Q: What surface does this minibinder cover on its target, a DUF721 domain-containing protein from Candidatus Magasanikbacteria?

Target: MNSMLDILNSRQNQSALVRGVTAAMIVTAANEILLKRFGKEILEHASAAYVRNETLCIACLSSIAAQEIKLIEQNFLDELNREIPRANLKKIRYLS

Starting binder: MSESEEIIAEVRELAEELAAENPSLRKFLDALLDVAVNTPDEKERLKNAKEVYDILKELREAAQ

Folding the sequences together gives this model.
Amino acid sequence: MNSMLDILNSRQNQSALVRGVTAAMIVTAANEILLKRFGKEILEHASAAYVRNETLCIACLSSIAAQEIKLIEQNFLDELNREIPRANLKKIRYLS
Amino acid sequence: MSESEEIIAEVRELAEELAAENPSLRKFLDALLDVAVNTPDEKERLKNAKEVYDILKELREAAQ
């Protein structure tokens, strides 16, 4: 596992394809966490859209949805970074 | 069988082999396979499939 992780870390840095795959996995996992923590209704008002510069961007159609997610922002980030170690997410940006 | 189809067949086999032996990597390996198979443009699909194949071979060698 350690040498496989070395390969993945190297490819993460050197391959646009691998970075794209990681970003897609983060978005998918983030939407799964939204569903798990808030129920399916949240997905009518918020969805993870993309990752940029270690920032997860969540599109929000209501300020209430953004506020609810923001209250648990650090727990949300911690769960994502635990599930996807190479994600290394630092913050969430709420887009309107 | 085209070159793209041959590479994709090997990518599928390697990805499943690695995922079975390394369950924690299954989501990542599935996502790599998806790129190798589902890139819309034929030329870009072949390029992506070759890169995915190279990555999977490297991972298998590391697992041995």

A: A largely hydrophobic stretch of the target's N-terminal helices, including M4, I7, L8, L17, V21 and M25, with polar R11, S15 and E83 alongside. The binder meets it mainly with helices 2 and 3. All structures and outcomes here are computed predictions, not measurements.

Q: Each mutant alters the binder's working design, initially the starting sequence. What about N22S, F28M, L32R and D54N?

A: Loop residue N22 touches target M1 and M4, and F28 in helix 2 lies against target L8, V18, V21 and M25. L32 grazes target L17 and V21, and D54 grazes target R11. The mutant ranks far worse, with no reliable placement. Losing an aromatic ring and adding charge beside a greasy surface are plausible causes.

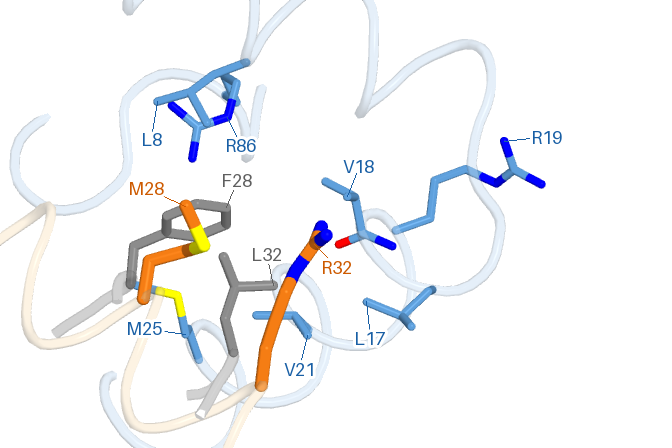
F28M and L32R overlaid on the earlier pose near target L8, L17, V21 and M25, with old side chains gray, new ones orange and target residues blue. Dashes in these pictures mark polar contacts in a single prediction; a bond that most other predictions lack is treated as absent in the text.

Q: And A20K, D41G, V52A and K57I?

A: Only V52, in helix 3, has a steady contact, with target L17. Predicted affinity is about unchanged, so the working design stays. A52 hardly reaches target L17, but binder L32 now packs there, perhaps compensating.

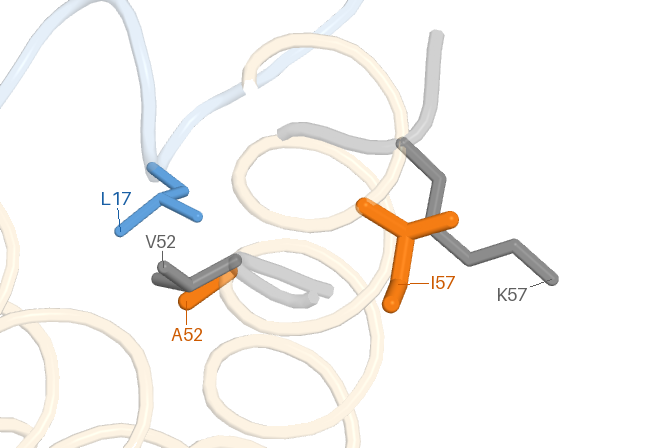
V52A and K57I, with target L17.

Q: What happens with L25M and E51K?

A: L25 in helix 2 rests on target M4, while E51 in helix 3 hydrogen-bonds to target S15 and touches L17. This is a much poorer predicted binder. The methionine adds target L8, but K51 loses the hydrogen bond, and binder K27 loses its salt bridge to target E83. A lysine near target R11 may also be repelled.

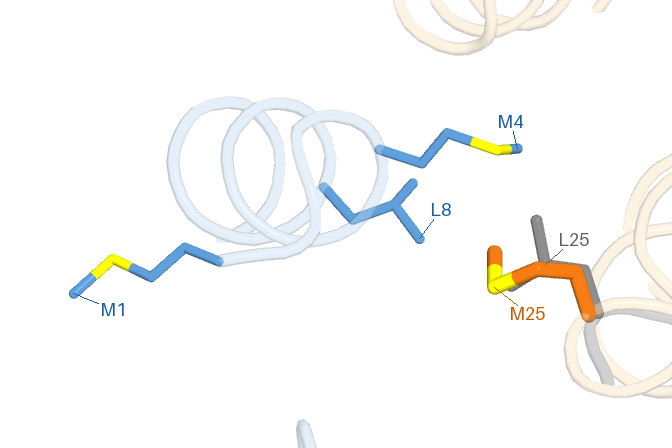
L25M beside target M1, M4 and L8.

Q: How about L14I with N22V?

A: L14 in helix 1 is off the interface, and N22 touches target M1 and M4. The mutant ranks about level and is not kept. V22 retains both contacts, suggesting that the amide is dispensable.

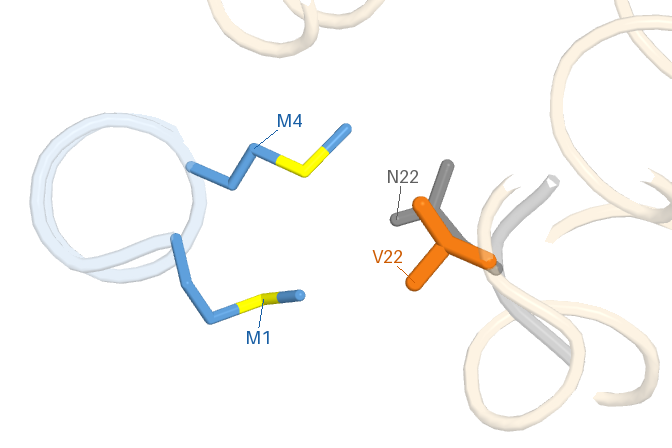
N22V beside target M1 and M4.

Q: What do E51D, I55E, E58Y and L59A do to helix 3?

A: E51 bonds to target S15, I55 leans on target R11, E58 forms a salt bridge with that arginine, and L59 covers target M4, I7 and L8. Predicted affinity decreases sharply, and no dependable pose emerges. Polar pairing and hydrophobic cover are probably disrupted together.

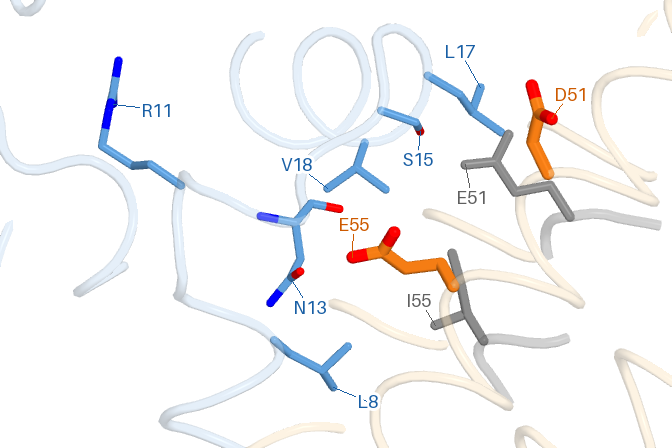
I55E and E51D near target R11, S15 and L17.

Q: And K27Y with F28Q?

A: K27 in helix 2 pairs with target E83, and F28 sits in the hydrophobic patch around target V21. The mutant underperforms badly in silico, and its position is uncertain. Polar glutamine is likely a poor substitute for the ring, though tyrosine's share is unknown.

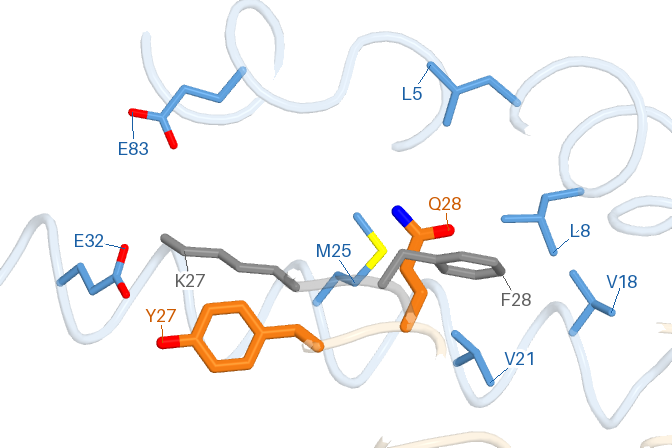
F28Q and K27Y near target L8, V21, M25 and E83.

Q: What about K27F with V52A?

A: K27 has that salt bridge to target E83, and V52 touches target L17. The mutant ranks better and becomes the working design. F27 spreads over target M25, T28 and A29, while binder L32 packs on target L17 as A52 recedes. Burying that surface plausibly outweighs an exposed ion pair. V52A appeared earlier in a neutral mutant, which points toward F27 without proving it.

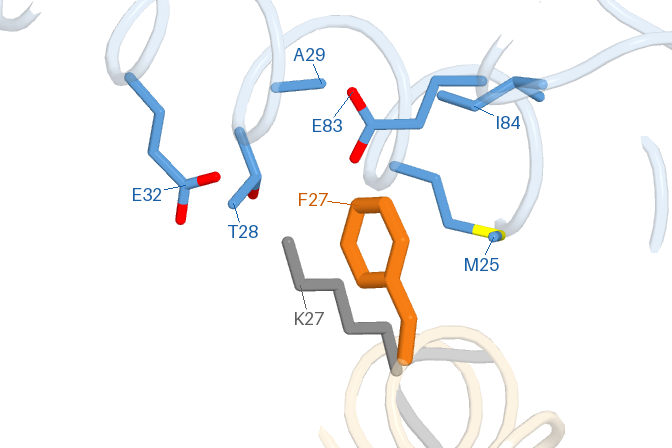
K27F near target M25, T28, A29 and E83.

Q: How do L32M and L59F fare?

A: L32 now covers target L17 and V21, and L59 covers target M4 and I7. Predicted affinity decreases greatly. F59 adds target L8, but M32 leaves target L17, and binder F28 and A31 lose target M25. The larger ring may push helix 2 out of its fit.

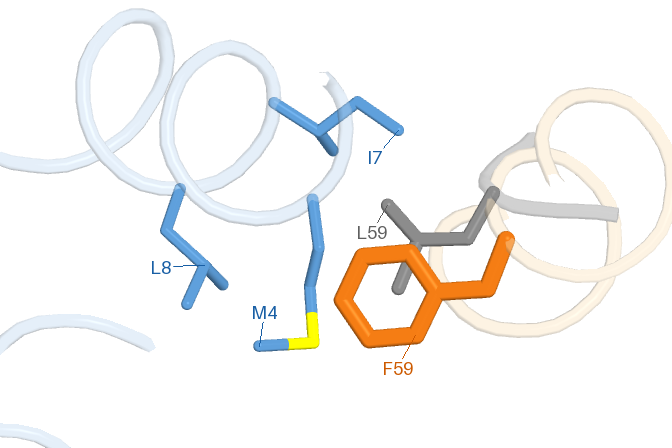
L59F beside target M4, I7 and L8.

Q: And N22R, S24N, D54N and A63Y?

A: All four make only glancing contacts: N22 with target M1 and M4, S24 with target M1, D54 with target R11, and A63 with target M4. The result is a far poorer predicted binder. Y63 rests on target S3, the other three lose touch, and binder F28 and A31 come off target M25. Bulk at the edge may tilt the binder.

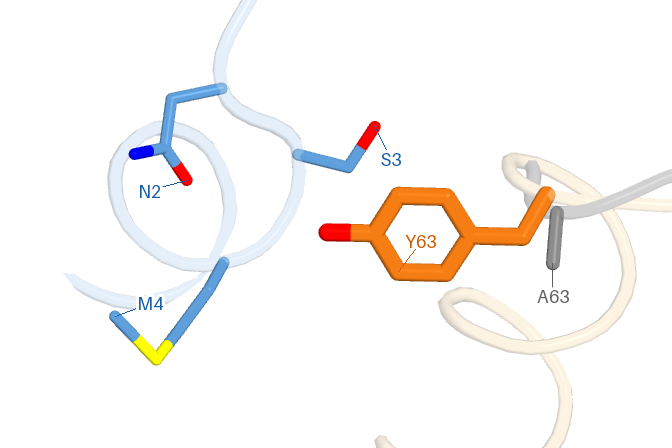
A63Y near target N2, S3 and M4, with the old binder overlaid on the new pose.

Q: What comes of F28Q with N48L?

A: F28 packs against target L8, V21 and M25, and N48 in helix 3 against target L17. The mutant ranks much worse. L48 keeps its contact, but Q28 abandons its patch for target M4, probably leaving hydrophobic surface poorly covered.

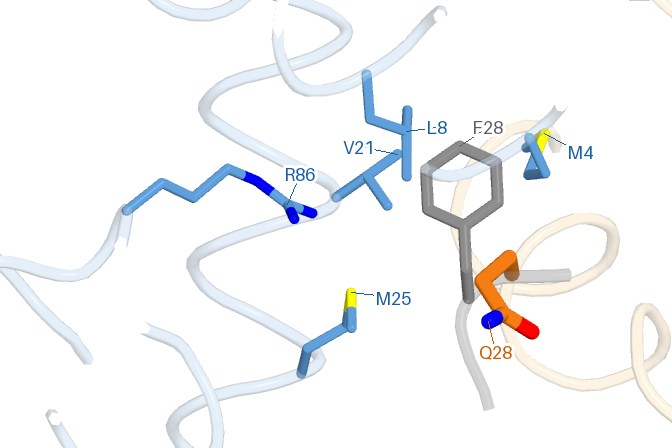
F28Q near target M4, L8, V21 and M25.

Q: What about F28Y, V35L, N48I and A62Y?

A: F28 fills that same patch, V35 in helix 2 touches target L17 and V21, N48 touches target L17, and A62 in helix 3 touches target S3. The mutant underperforms heavily in silico. Y28 keeps the ring's contacts and Y62 hydrogen-bonds to target S3, but L35 moves to target G20 and I48 only skims target L17. Looser packing there, or a buried hydroxyl at 28, could be responsible.

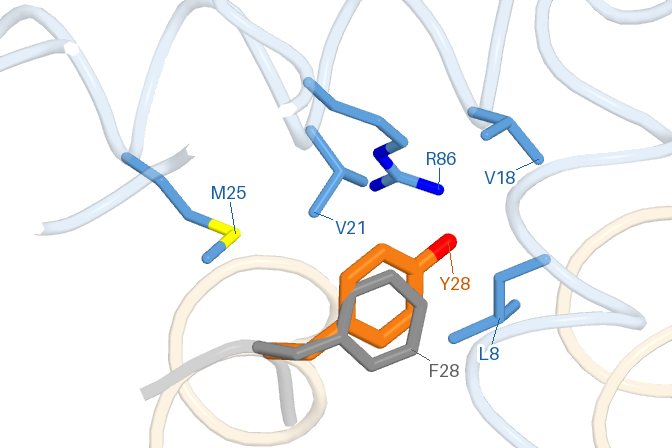
F28Y among target L8, V18, V21 and M25.

Q: And F28L, E51Q, D54E and A62R?

A: Besides the contacts of F28 and A62, this involves E51, which now pairs with target R11 as well as S15, and D54, which brushes target R11. Predicted affinity decreases steeply. The binder shifts, with L28 moving to target M1, A24 and M25. Q51 loses its salt bridge, while R62 gains one with target D6. Leucine may be too small to hold the original pose.

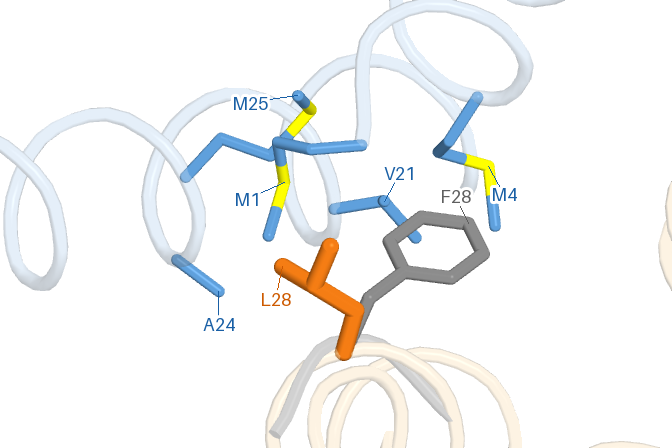
F28L near target M1, V21, A24 and M25, with the old binder overlaid on the new pose.

Q: What do E6K and A31S do?

A: E6 in helix 1 has no lasting target contact, and A31 in helix 2 touches target M25. The mutant outperforms the working design in silico and replaces it. S31 still touches target M25 and K6 remains off the interface, so the contacts do not explain the gain.

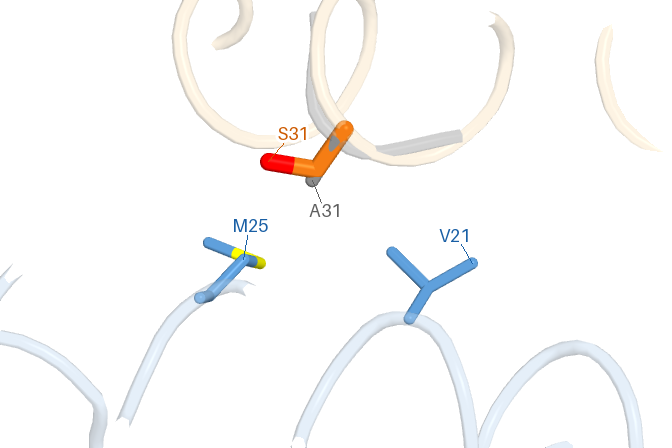
A31S beside target V21 and M25.

Q: How about N22I and S24E?

A: N22 touches target M4, and S24, early in helix 2, just reaches target M1. Predicted affinity holds roughly steady, and neither mutation is adopted. I22 keeps its contact and E24 settles against target M1, apparently a forgiving edge.

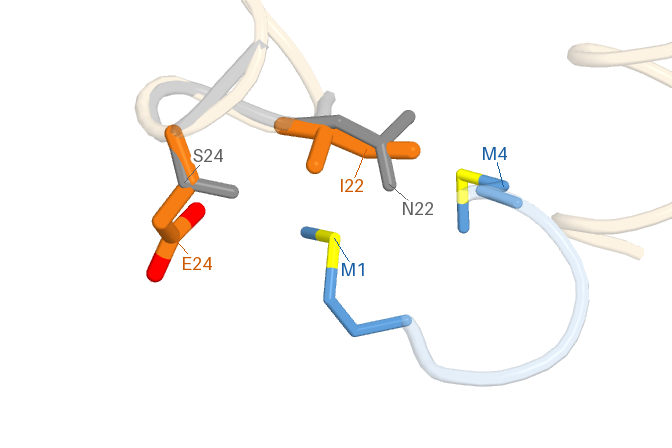
N22I and S24E beside target M1 and M4.

Q: And A62N with A63G?

A: A62 lightly contacts target S3, M4 and I7, and A63 brushes target M4. The mutant ranks worse. Both positions lose target M4, and binder F27 loses target A29. Both replacements favor helices less than alanine, so the end of helix 3 may fray.

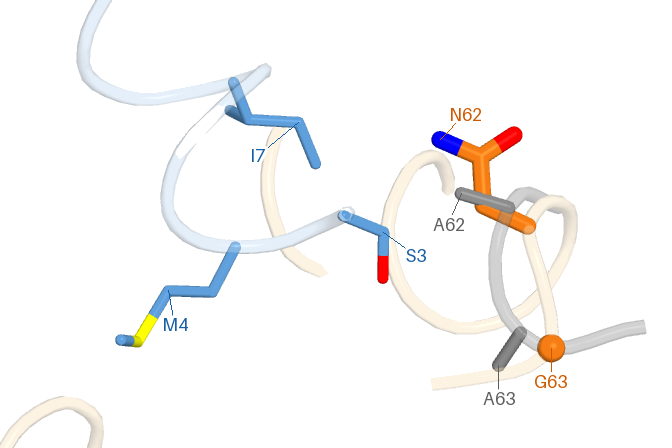
A62N and A63G near target S3, M4 and I7.

Q: What about V11L, N22V, F27R and A62K?

A: V11 is off the interface, N22 touches target M4, F27 covers target M25, T28, A29 and I84, and A62 skims target S3, M4 and I7. This is a much poorer predicted binder. K62 packs on target I7. R27 forms a salt bridge with target E32 but keeps only M25 of the ring's partners, again suggesting that cover matters more here than charge pairing.

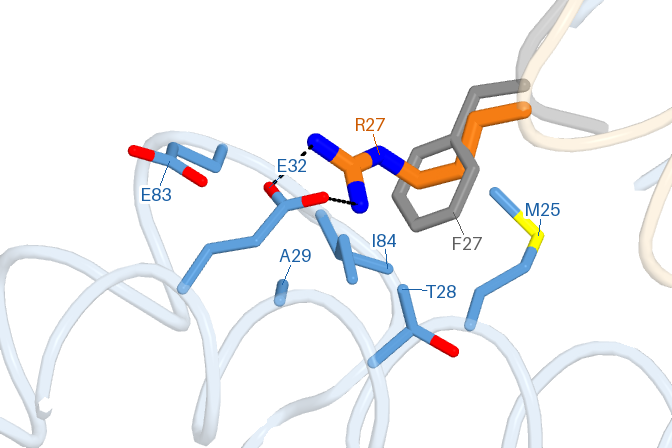
F27R near target M25, T28, A29, E32 and I84.

Q: And S31A with A62M?

A: S31 rests on target M25, and A62 lies lightly over target S3, M4 and I7. The mutant ranks far worse. M62 packs on target S3 and I7, but binder L59 loses target M4, and binder F28 and A31 lose target M25. Methionine may wedge the interface open, although undoing A31S could also contribute.

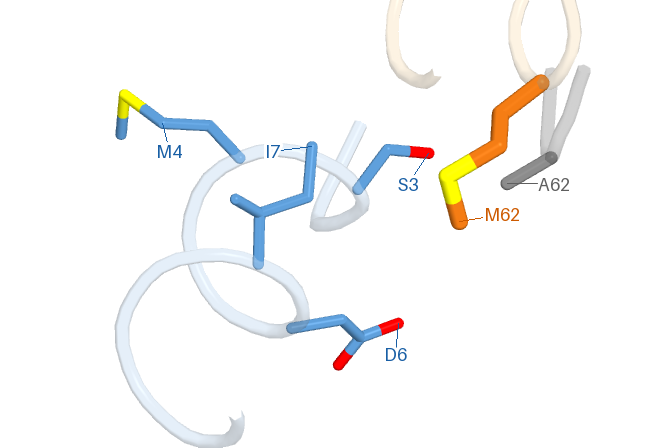
A62M near target S3, M4, D6 and I7.

Q: What happens with S24E, L33I, A36V and I55T?

A: S24 grazes target M1, L33 and A36 in helix 2 have no steady contacts, and I55 leans on target R11. Predicted affinity increases, making this the working design. V36 just reaches target L17, and T55 adds a hydrogen bond to target R11 as binder E51 loses its salt bridge there. A small hydroxyl side chain plausibly suits arginine, but no mutant isolates it.

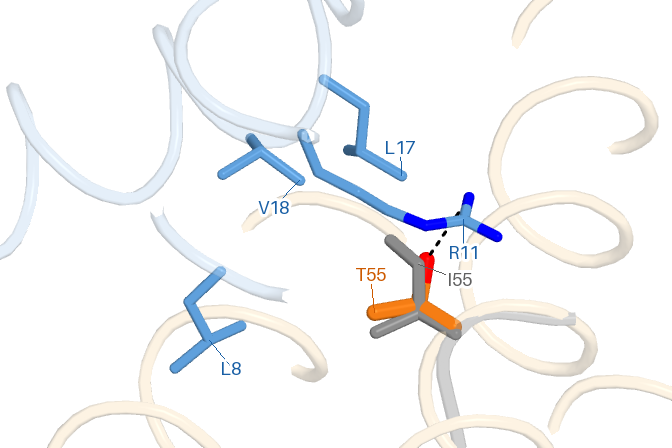
I55T near target L8, R11, L17 and V18.

Q: And F27M with E58V?

A: F27 covers target M25, T28, A29 and I84, while E58 touches target I7 and pairs with R11. The mutant underperforms by a wide margin in silico. The methionine retains only target M25, and V58 only target I7. Reduced cover and the lost salt bridge probably both matter.

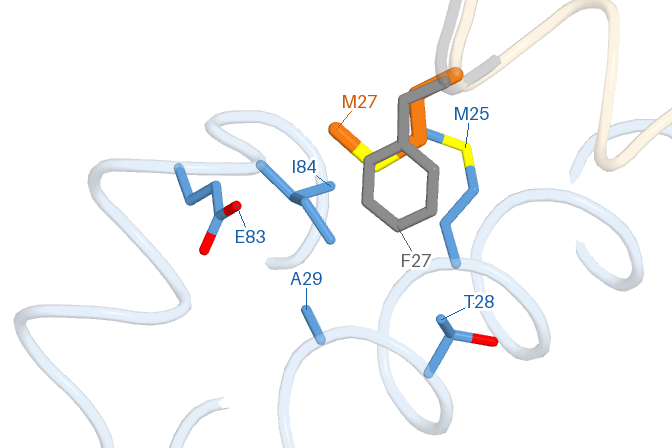
F27M near target M25, T28, A29 and I84.

Q: Which design is best overall?

A: The one carrying E6K, S24E, K27F, A31S, L33I, A36V, V52A and I55T. It ranks far better than the start, with a confidently predicted interface.

Final binder: MSESEKIIAEVRELAEELAAENPELRFFLDSLIDVVVNTPDEKERLKNAKEAYDTLKELREAAQ

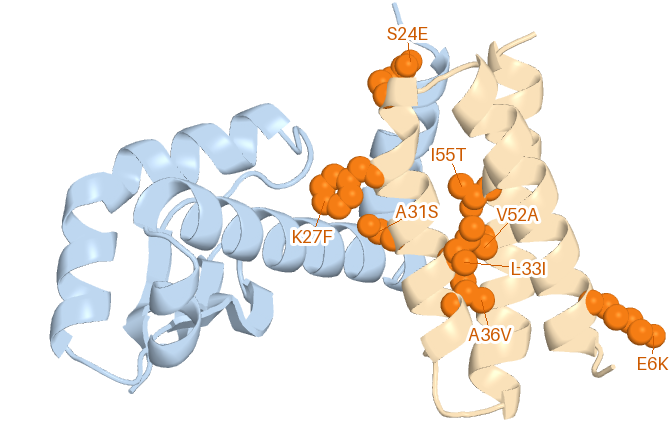
The final complex, with the target pale blue, the binder pale orange and side chains that differ from the start as orange spheres.

Q: So what does this target want from a binder?

A: The predictions favor two neighboring phenylalanines: F27 over target M25, T28, A29 and I84, and F28 over target L8, V21 and M25. Binder L32 and V35 extend that aliphatic cover across target L17 and V21, and L59 covers target M4, I7 and L8. Polar side chains suit the remaining sites, with binder T55 and E58 engaging target R11 and E51 bonding to target S15. Small residues are favored at binder 31, 62 and 63.

Because mutations come in groups, individual effects remain inferences. Still, the predictions argue against replacing either phenylalanine, removing the glutamates at 51 and 58, enlarging the end of helix 3, or accepting new contacts that pull helix 2 off target M25.